# Fitting a nanobody to a helical face of a response regulator

How does a protein grip a surface where greasy side chains lie among polar and charged ones? It has to cover the hydrocarbon while leaving each charge with water or a partner. That was the problem on this response regulator from Pseudomonadota, where the site spanned two helical stretches and their neighbouring loops.

The target sequence, possibly one domain of the protein: MSLNRIIGGTESILVVEDDRLVREHLVARLEEMGYRVTAAETGPQALNALKQTPDIDLLLTDMVLPGGMKGRVLADTARGVLRDLKVLFTSGYSENAIVHPGRLDPGVELLGKPYRRDQLAAKVRKVLDKV

The starting nanobody, a VHH of 118 residues: QVQLQESGGGLVQAGGSLRLSCAASGSISSFLFSGWYRQAPGKEREFVAAIWSDGLTYYADSVKGRFTISRDNAKNTVYLQMNSLKPEDTAVYYCAVIPLRNPAGMYWGQGTQVTVSS

Here is the predicted structure of the unmutated complex.
């Protein structure tokens, strides 16, 4: 019998992604890994979800969001409310050129698009396991 | 649409106090979220303080104990009382709100300069 080792967890993740197809696939993969997932399309919707969902451990957000609140502002605001909140940004090619990984705060990570399922699983675990 | 007008900024010596106001007008409803942000030259805009529709308040660690956010719902105005100011508090301060009924977007003021001299 092979080892039944699944990279995942039971933590609560808030996913913020404006593209329906990307959001639905991301939610499905995280749920397959065992996480409890809440989804939002914009920064303000995500903040509303944080108010209503008391145990969010990870904010997984696109860097670019519609609605006047970009991913960095959302993350900064959310961590002001939940000091220990972990953050994983997703970003496209042009967004990657702007963001320098060595300038990210502790508890913050970046996952470039496109990514594979194993890259998502590993990065989510990495950011959640940081102290 | 919601329009926000900040006031109360200016030049103050270290250890001093300022009170910022943010008056909301336009197509006004109750707010889910009202907050203050600041941006120092060469830095990213950062969270300072927030007050939610239920009255709960939150503060960045750098201002906790020195700044107080409050709201006057009758005037649709949010305040930031800033005490024990430090040169590090020098920035443009922005007010922002999220409407309660349609929280799909955030509205921003144009900002007010706060300068704290040593």
């Amino acid at each position: 019998m092979s080892l039944n080792r699944i990279i995942g967890g039971t933590e609560s993740i808030l996913v913020v992604e404006d593209d329906r197809l990307v959001r639905e696939h991301l939610v499905a993969r995280l749920e397959e890994m065992g996480y409890r997932v809440t989804a939002a399309e914009t920064g303000p919707q995500a903040l509303n979800a944080l108010k209503q969902t008391p145990d969010i451990d990870l904010l997984l957000t696109d860097m670019v969001l519609p609605g006047g609140m970009k991913g960095r502002v959302l993350a900064d605001t959310a961590r002001g409310v939940l000091r220990d909140l972990k953050v994983l940004f997703t970003s496209g090619y042009s967004e990657n050129a702007i963001v320098h990984p060595g300038r990210l705060d502790p508890g913050v990570e970046l996952l470039g698009k496109p990514y594979r399922r194993d890259q998502l699983a590993a990065k989510v675990r990495k950011v959640l396991d940081k102290v | 649409q919601v329009q926000l007008q900040e006031s109360g900024g200016g030049l103050v010596q270290a250890g001093g106090s300022l009170r910022l106001s943010c008056a909301a007008s336009g197509s006004i409803s109750s707010f889910l979220f009202s907050g203050w942000y600041r941006q120092a030259p060469g830095k990213e805009r950062e969270f300072v303080a927030a007050i939610w529709s239920d009255g709960l308040t939150y503060y960045a660690d750098s201002v906790k104990g020195r700044f107080t956010i409050s709201r006057d719902n009758a005037k649709n105005t949010v305040y930031l009382q800033m005490n024990s100011l430090k040169p590090e508090d020098t920035a443009v301060y922005y007010c922002a709100v999220i409407p309660l009924r349609n929280p799909a977007g955030m509205y921003w003021g144009q900002g007010t300069q706060v300068t704290v001299s040593s």

Numbering runs sequentially along each chain, without an antibody scheme. All the structures were computed, and every verdict on binding came from assessing those models rather than from measurement.

At the start, the nanobody's framework lay across the target's Val73, Asp76, Thr77 and Gly80. CDR1 met the target's Asn48 and Thr77, CDR2 its Leu47, Lys51 and Val81, and CDR3 its Thr42, Pro44, Gly67 and Met69. A script chose mutations in the binder, and each variant was built on and compared with the best design so far, which I'll call the reference.

## Around the rim of the site

L32Y, in CDR1, was predicted to diminish binding sharply. The binder's Leu32 had rested against the target's Asn48, whereas tyrosine only grazed it, and the whole nanobody shifted. The long, hydroxyl-tipped ring may have been hard to accommodate in the original orientation.

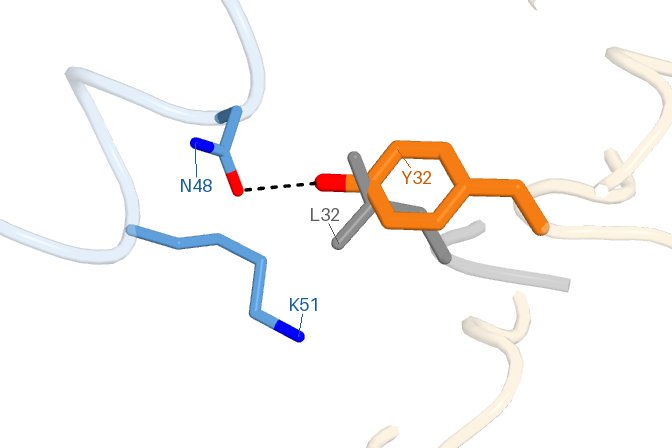
L32Y beside the target's Asn48 and Lys51, with the old side chain gray, the new one orange and target residues blue. These views use one predicted model apiece and draw its polar contacts as dashes; some don't hold up in repeat predictions, and the text doesn't count them.

With M106T, in CDR3, predicted affinity fell steeply. The binder's Met106 had lain against the target's Met69 and made a backbone-to-backbone hydrogen bond with its Gly67. The variant could not be placed reliably. Threonine is short and branches next to the backbone, so it plausibly lacked the reach to cover this loop.

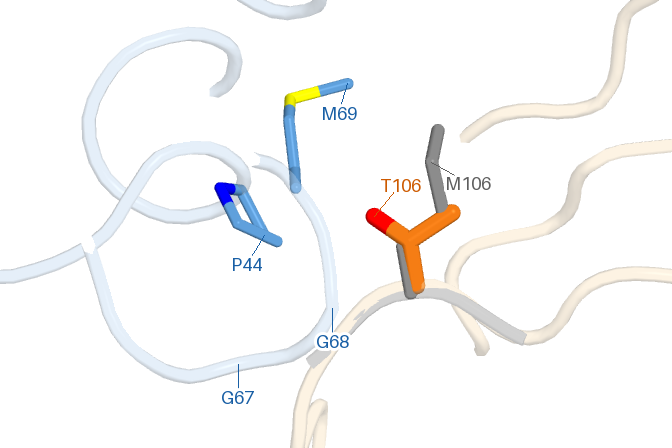
M106T overlaid on the reference pose, near the target's Pro44, Gly67, Gly68 and Met69.

## CDR2 and its neighbours

Y58E made a far poorer predicted binder. The ring of the binder's Tyr58 had covered the target's Val81, and with glutamate there the model found no dependable arrangement. A carboxylate is costly to strip of water, and a valine offers nothing in return.

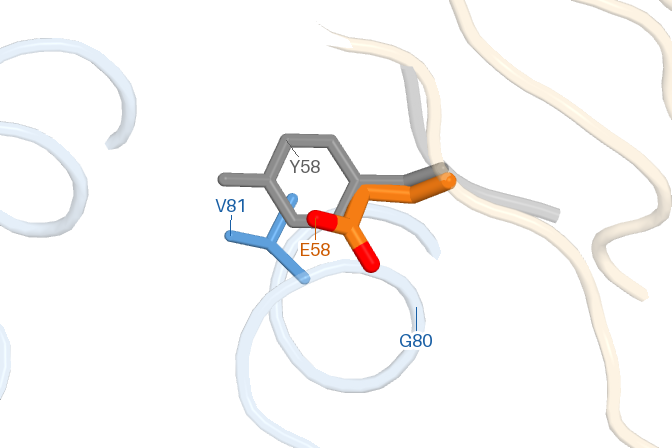
Y58E with the target's Gly80 and Val81.

Y58F left predicted affinity essentially unchanged, so the tyrosine stayed. Phenylalanine covered the target's Val81 as well. Taken together, the two substitutions suggested that the ring mattered here and the hydroxyl was dispensable.

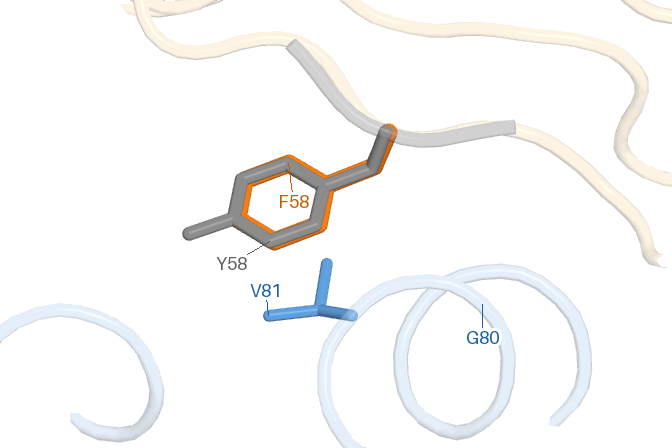
Y58F with the target's Gly80 and Val81.

Y59F + I98V, in CDR2 and CDR3, was predicted to diminish binding. Binder residue 59 only brushed the target's Gly80 either way, and valine at 98 still met the target's Pro44. The binder even gained contacts, from Phe33 to the target's Leu47 and from Glu44 to the target's Arg72, the latter a salt bridge. Valine may have filled the space less well than isoleucine, but the contacts did not explain the decline.

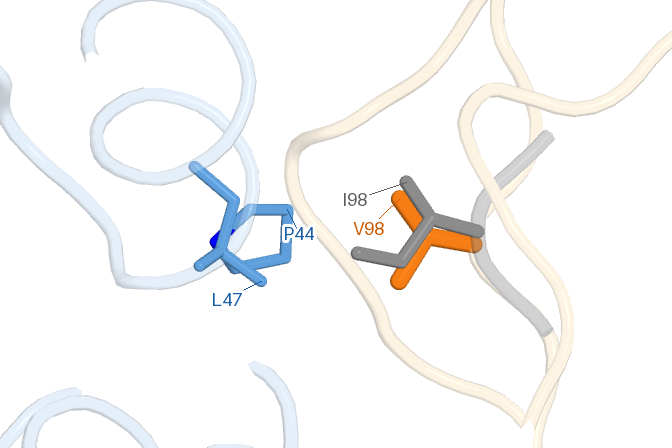
I98V with the target's Pro44 and Leu47.

Predicted affinity rose with L56E + A104K, and this variant became the reference. In CDR2, Leu56 had made no lasting contact, while glutamate formed a salt bridge with the target's Lys51, already paired with the binder's Asp54. In CDR3, Lys104 kept alanine's backbone hydrogen bond to the target's Thr42. The new charge pair was an appealing explanation, although neither mutation was tried alone.

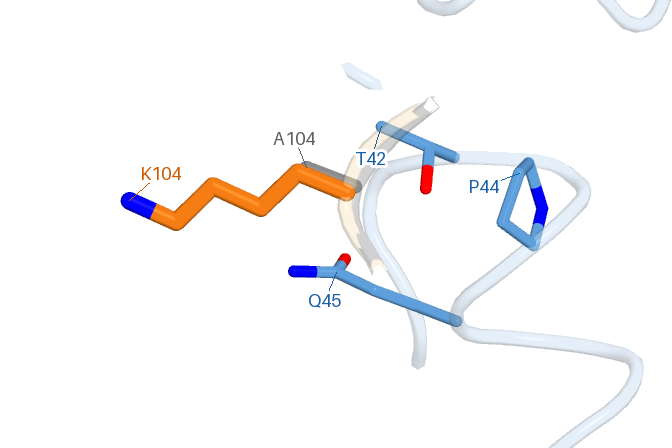
A104K with the target's Thr42, Pro44 and Gln45.

## The helix from Pro44 to Lys51

L32F made no appreciable difference to predicted binding and was not kept. Phenylalanine leaned on the target's Asn48 as leucine had, and the binder's Phe33 picked up the target's Leu47. So a ring could fit at 32. Tyrosine's trouble may have come from its hydroxyl, though it had been tested on an earlier reference.

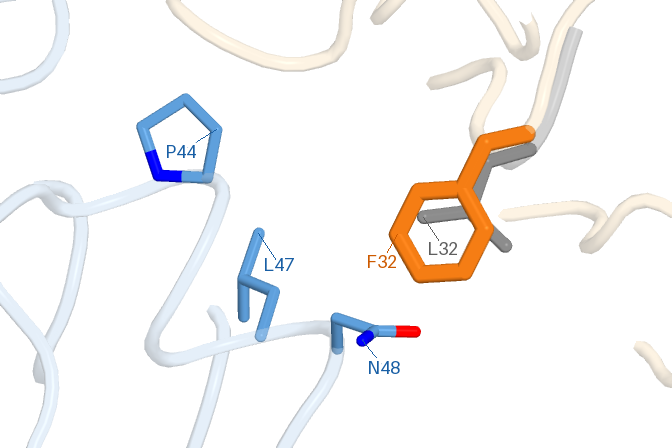
L32F with the target's Pro44, Leu47 and Asn48.

P103L, in CDR3, was predicted to boost binding and was carried forward. Proline had only skimmed the target's Thr42, Pro44 and Gln45. Leucine settled against the target's Pro44, Gln45 and Asn48, and its backbone hydrogen-bonded to Thr42, while the binder's Lys104 lost that bond. Elsewhere, the binder's Tyr58 gained the target's Gly80, and its Glu44 left the target's Arg72.

Here a single mutation could take the credit. Leucine offers both a longer hydrophobic side chain and the backbone NH that proline lacks, and either could have helped it fit the start of this helix.

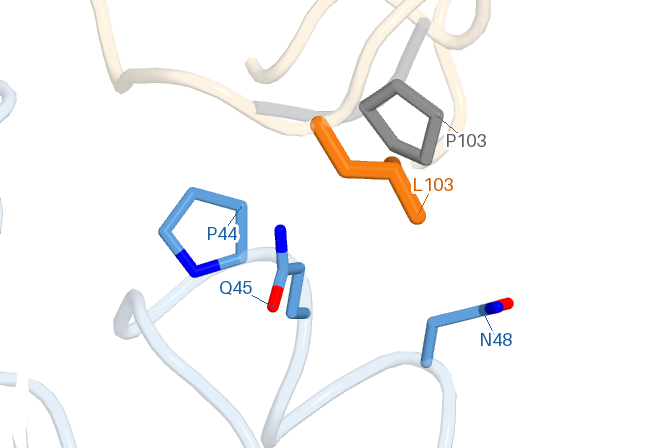
P103L with the target's Pro44, Gln45 and Asn48.

W52F + M106F was a better predicted binder and took over as the reference. In CDR2, the smaller ring at 52 kept the target's Lys51 and Val81 but let go of its Leu47, which the binder's Phe33 now reached. In CDR3, Phe106 lay on the target's Gly68 and Met69, without methionine's backbone bond to Gly67. The binder's Tyr58 also drew away from the target's Gly80. Glycine leaves its backbone exposed, which can suit a flat ring, but this variant could not show which mutation helped.

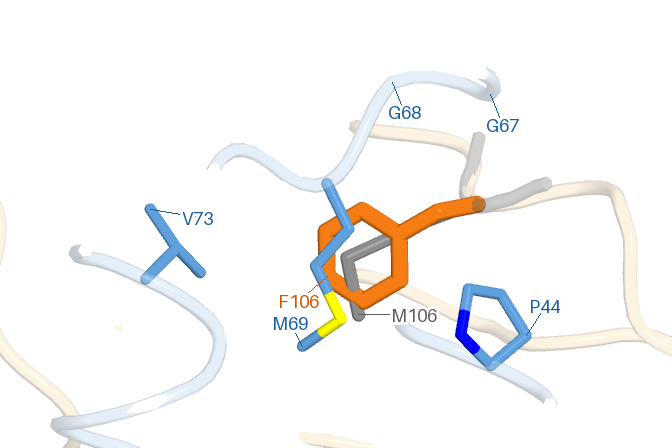
M106F with the target's Pro44, Gly67, Gly68, Met69 and Val73.

## CDR3 between Thr42 and the glycine loop

With L103S + K104I, predicted affinity fell. Serine at 103 retained only a faint contact with the target's Pro44, giving up leucine's wider coverage and the bond to Thr42. Binder residue 104, previously just within reach of the target's Thr42 and Pro44, now lay as isoleucine against its Pro66 and Gly67. Serine has a backbone NH too, so I would infer that leucine's bulk helped seat the loop, although the isoleucine could also have pulled it aside.

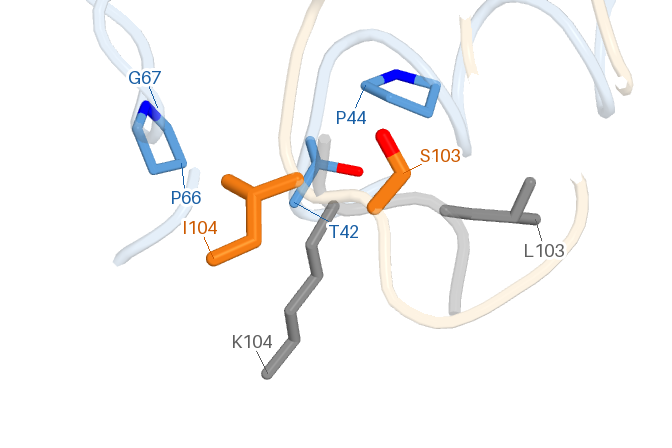
L103S + K104I near the target's Thr42, Pro44, Pro66 and Gly67, with the old binder superimposed on the new pose.

G105D neither raised nor lowered predicted affinity to speak of, and the reference stood. Glycine and aspartate alike made only glancing contact with the target's Pro44. Presumably the new carboxylate could stay in water, at little cost and for little gain.

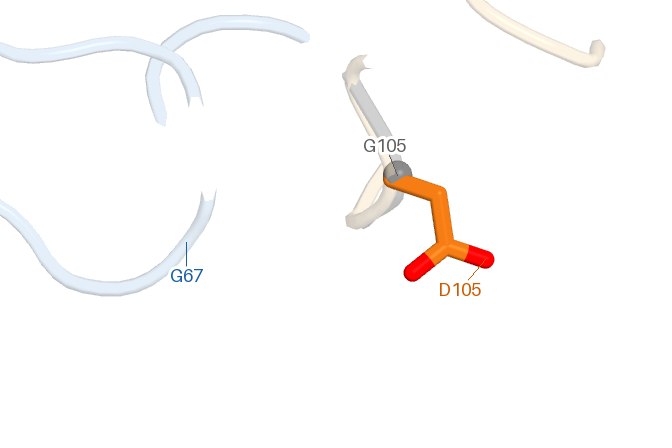
G105D with the target's Gly67.

## The patches around Pro44 and Val81

D54N + I98L was predicted to diminish binding greatly. The binder's Asp54 had formed a salt bridge with the target's Lys51, and Ile98 had sat against the target's Pro44. Both mutations look conservative, yet the variant's placement became uncertain. Asparagine removes the charge, and leucine moves a branch point, so either could have been responsible.

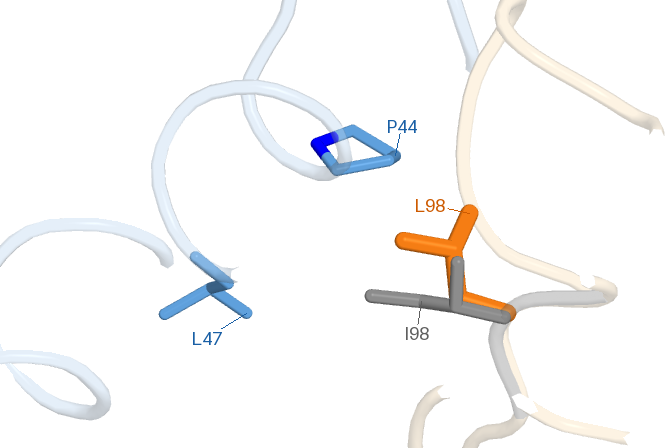
I98L overlaid on the reference pose, near the target's Pro44 and Leu47.

Y58R + L103S was a much poorer predicted binder. In this reference, the binder's Tyr58 both covered the target's Val81 and hydrogen-bonded to its Lys51, while Leu103 held the start of the target's Pro44 helix. No trustworthy complex emerged. Serine at 103 had allowed one before, with a different partner mutation, which cast suspicion on arginine: it removed the ring and put a positive charge near the target's lysine.

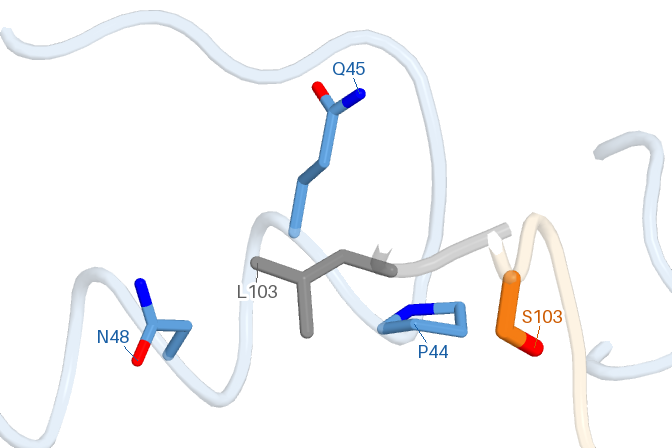
L103S overlaid on the reference pose, near the target's Pro44, Gln45 and Asn48.

Predicted affinity dropped far with Y59L + I98F, and again the model could not settle the nanobody on the target. The binder's Tyr59 had been marginal to the target's Gly80, whereas Ile98 had been in direct contact with the target's Pro44. Phenylalanine may have crowded that spot. Valine, leucine and phenylalanine at 98 had now each appeared in a poorer variant, but always alongside another mutation.

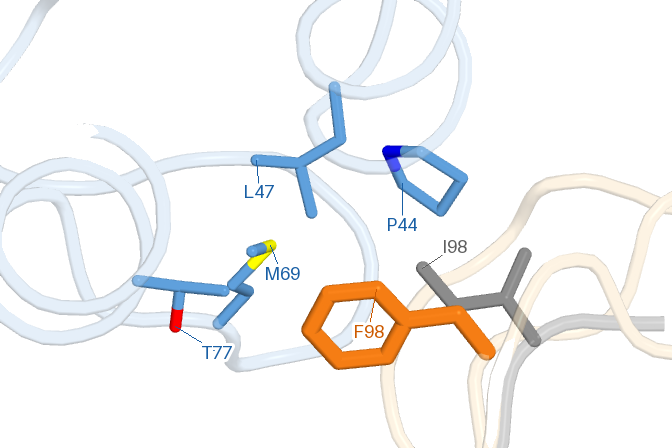
I98F with the target's Pro44, Leu47, Met69 and Thr77.

## The CDR loops along Leu47 and Asn48

L32E was about as good a predicted binder as the reference, which stayed in place. Glutamate loosened leucine's contact with the target's Asn48 to a light touch, so that contact seemed to be worth little. Losing it was therefore unlikely to explain the tyrosine result, where the shift of the whole nanobody was the better clue.

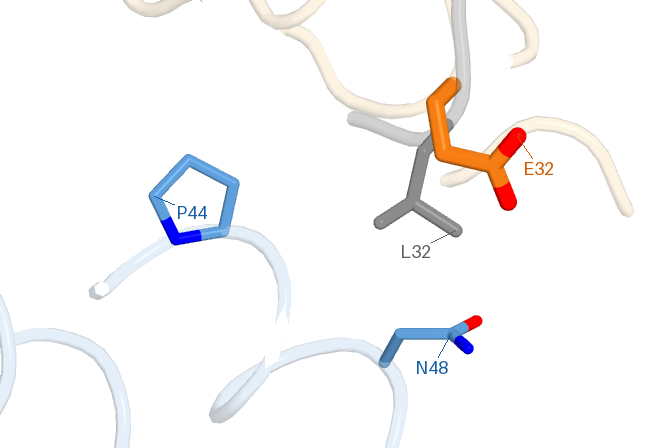
L32E with the target's Pro44 and Asn48.

F33L + F52Y was predicted to diminish binding severely. The binder's Phe33 had spanned the target's Leu47 and Thr77, and Phe52 had lain against its Lys51 and Val81. The variant had no well-defined position on the target. Leucine might have left a gap between the helices, or tyrosine might have buried a hydroxyl without a partner; the two effects could not be separated.

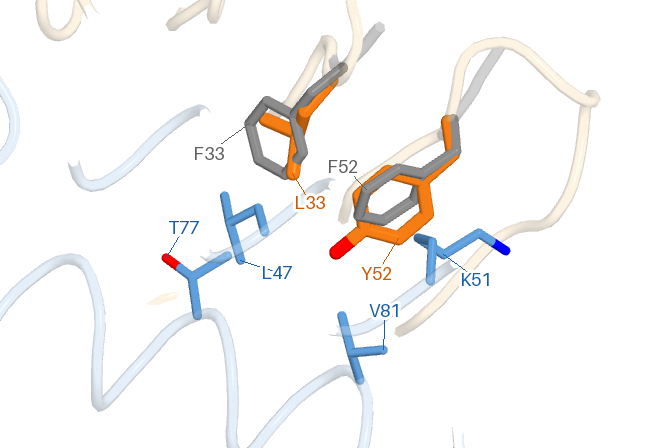
F33L + F52Y overlaid on the reference pose, near the target's Leu47, Lys51, Thr77 and Val81.

F52L + L103P also brought a large fall in predicted affinity, with no reliable model of the complex. It removed the ring from the target's Lys51 and Val81, and restored the proline that had fitted the target's Pro44 region loosely. Earlier designs had docked with that proline, which hinted that losing the aromatic at 52 added to the damage.

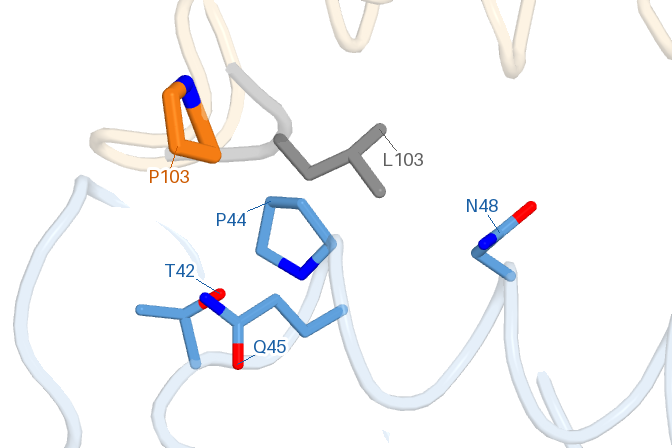
L103P overlaid on the reference pose, near the target's Thr42, Pro44, Gln45 and Asn48.

## CDR3 against Met69

R101S + F106M left predicted binding about level and was not adopted. Binder residue 101 made no persistent contact as arginine or serine. Methionine at 106 traded the ring's contact with the target's Gly68 for the backbone bond to Gly67 and still met Met69, while the binder's Tyr58 regained the target's Gly80. Unless the serine masked a difference, either large hydrophobe served at 106, which pointed tentatively to W52F as the source of the earlier gain.

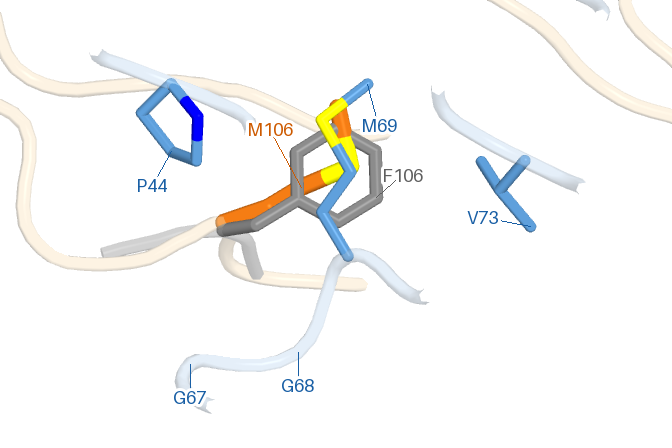
F106M with the target's Pro44, Gly67, Gly68, Met69 and Val73.

## What this surface asks of a binder

The best design overall carried W52F + L56E + P103L + A104K + M106F. It was a far better predicted binder than the start, and its interface was modelled with confidence.

Its sequence: QVQLQESGGGLVQAGGSLRLSCAASGSISSFLFSGWYRQAPGKEREFVAAIFSDGETYYADSVKGRFTISRDNAKNTVYLQMNSLKPEDTAVYYCAVIPLRNLKGFYWGQGTQVTVSS

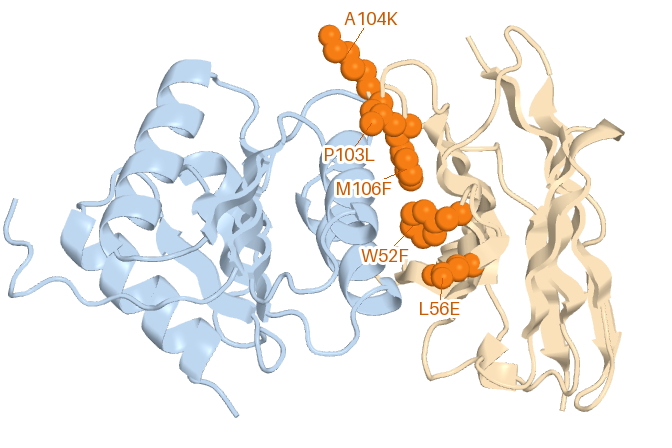
The whole final complex, with the target pale blue, the binder pale orange and side chains that differ from the start as orange spheres.

The predictions favored hydrophobic cover over the target's exposed hydrocarbon. In the binder, that meant leucine at 103 against the target's Pro44, Gln45 and Asn48, with a backbone bond to Thr42; phenylalanine or methionine at 106 on the target's Met69; and aromatic rings at 52 and 58 over its Val81. They also supported keeping the binder's Phe33, Ile98 and Asp54, the last paired with the target's Lys51, though these were changed only in combination. Glu56 arrived with a gain, but its salt bridge was not among the final contacts.

Beneath the loops, the binder's Tyr37, Phe47 and Trp108 covered the target's helix from Val73 to Gly80. Its Asp61 paired with the target's Arg83, despite the like charge of binder Lys64 nearby. None of these framework positions was varied.

Binder positions 32 and 105 accepted an acid, and 101 appeared permissive. What the predictions disfavored was charge in place of the ring at 58, threonine at 106, tyrosine at 32, and proline or probably serine at 103.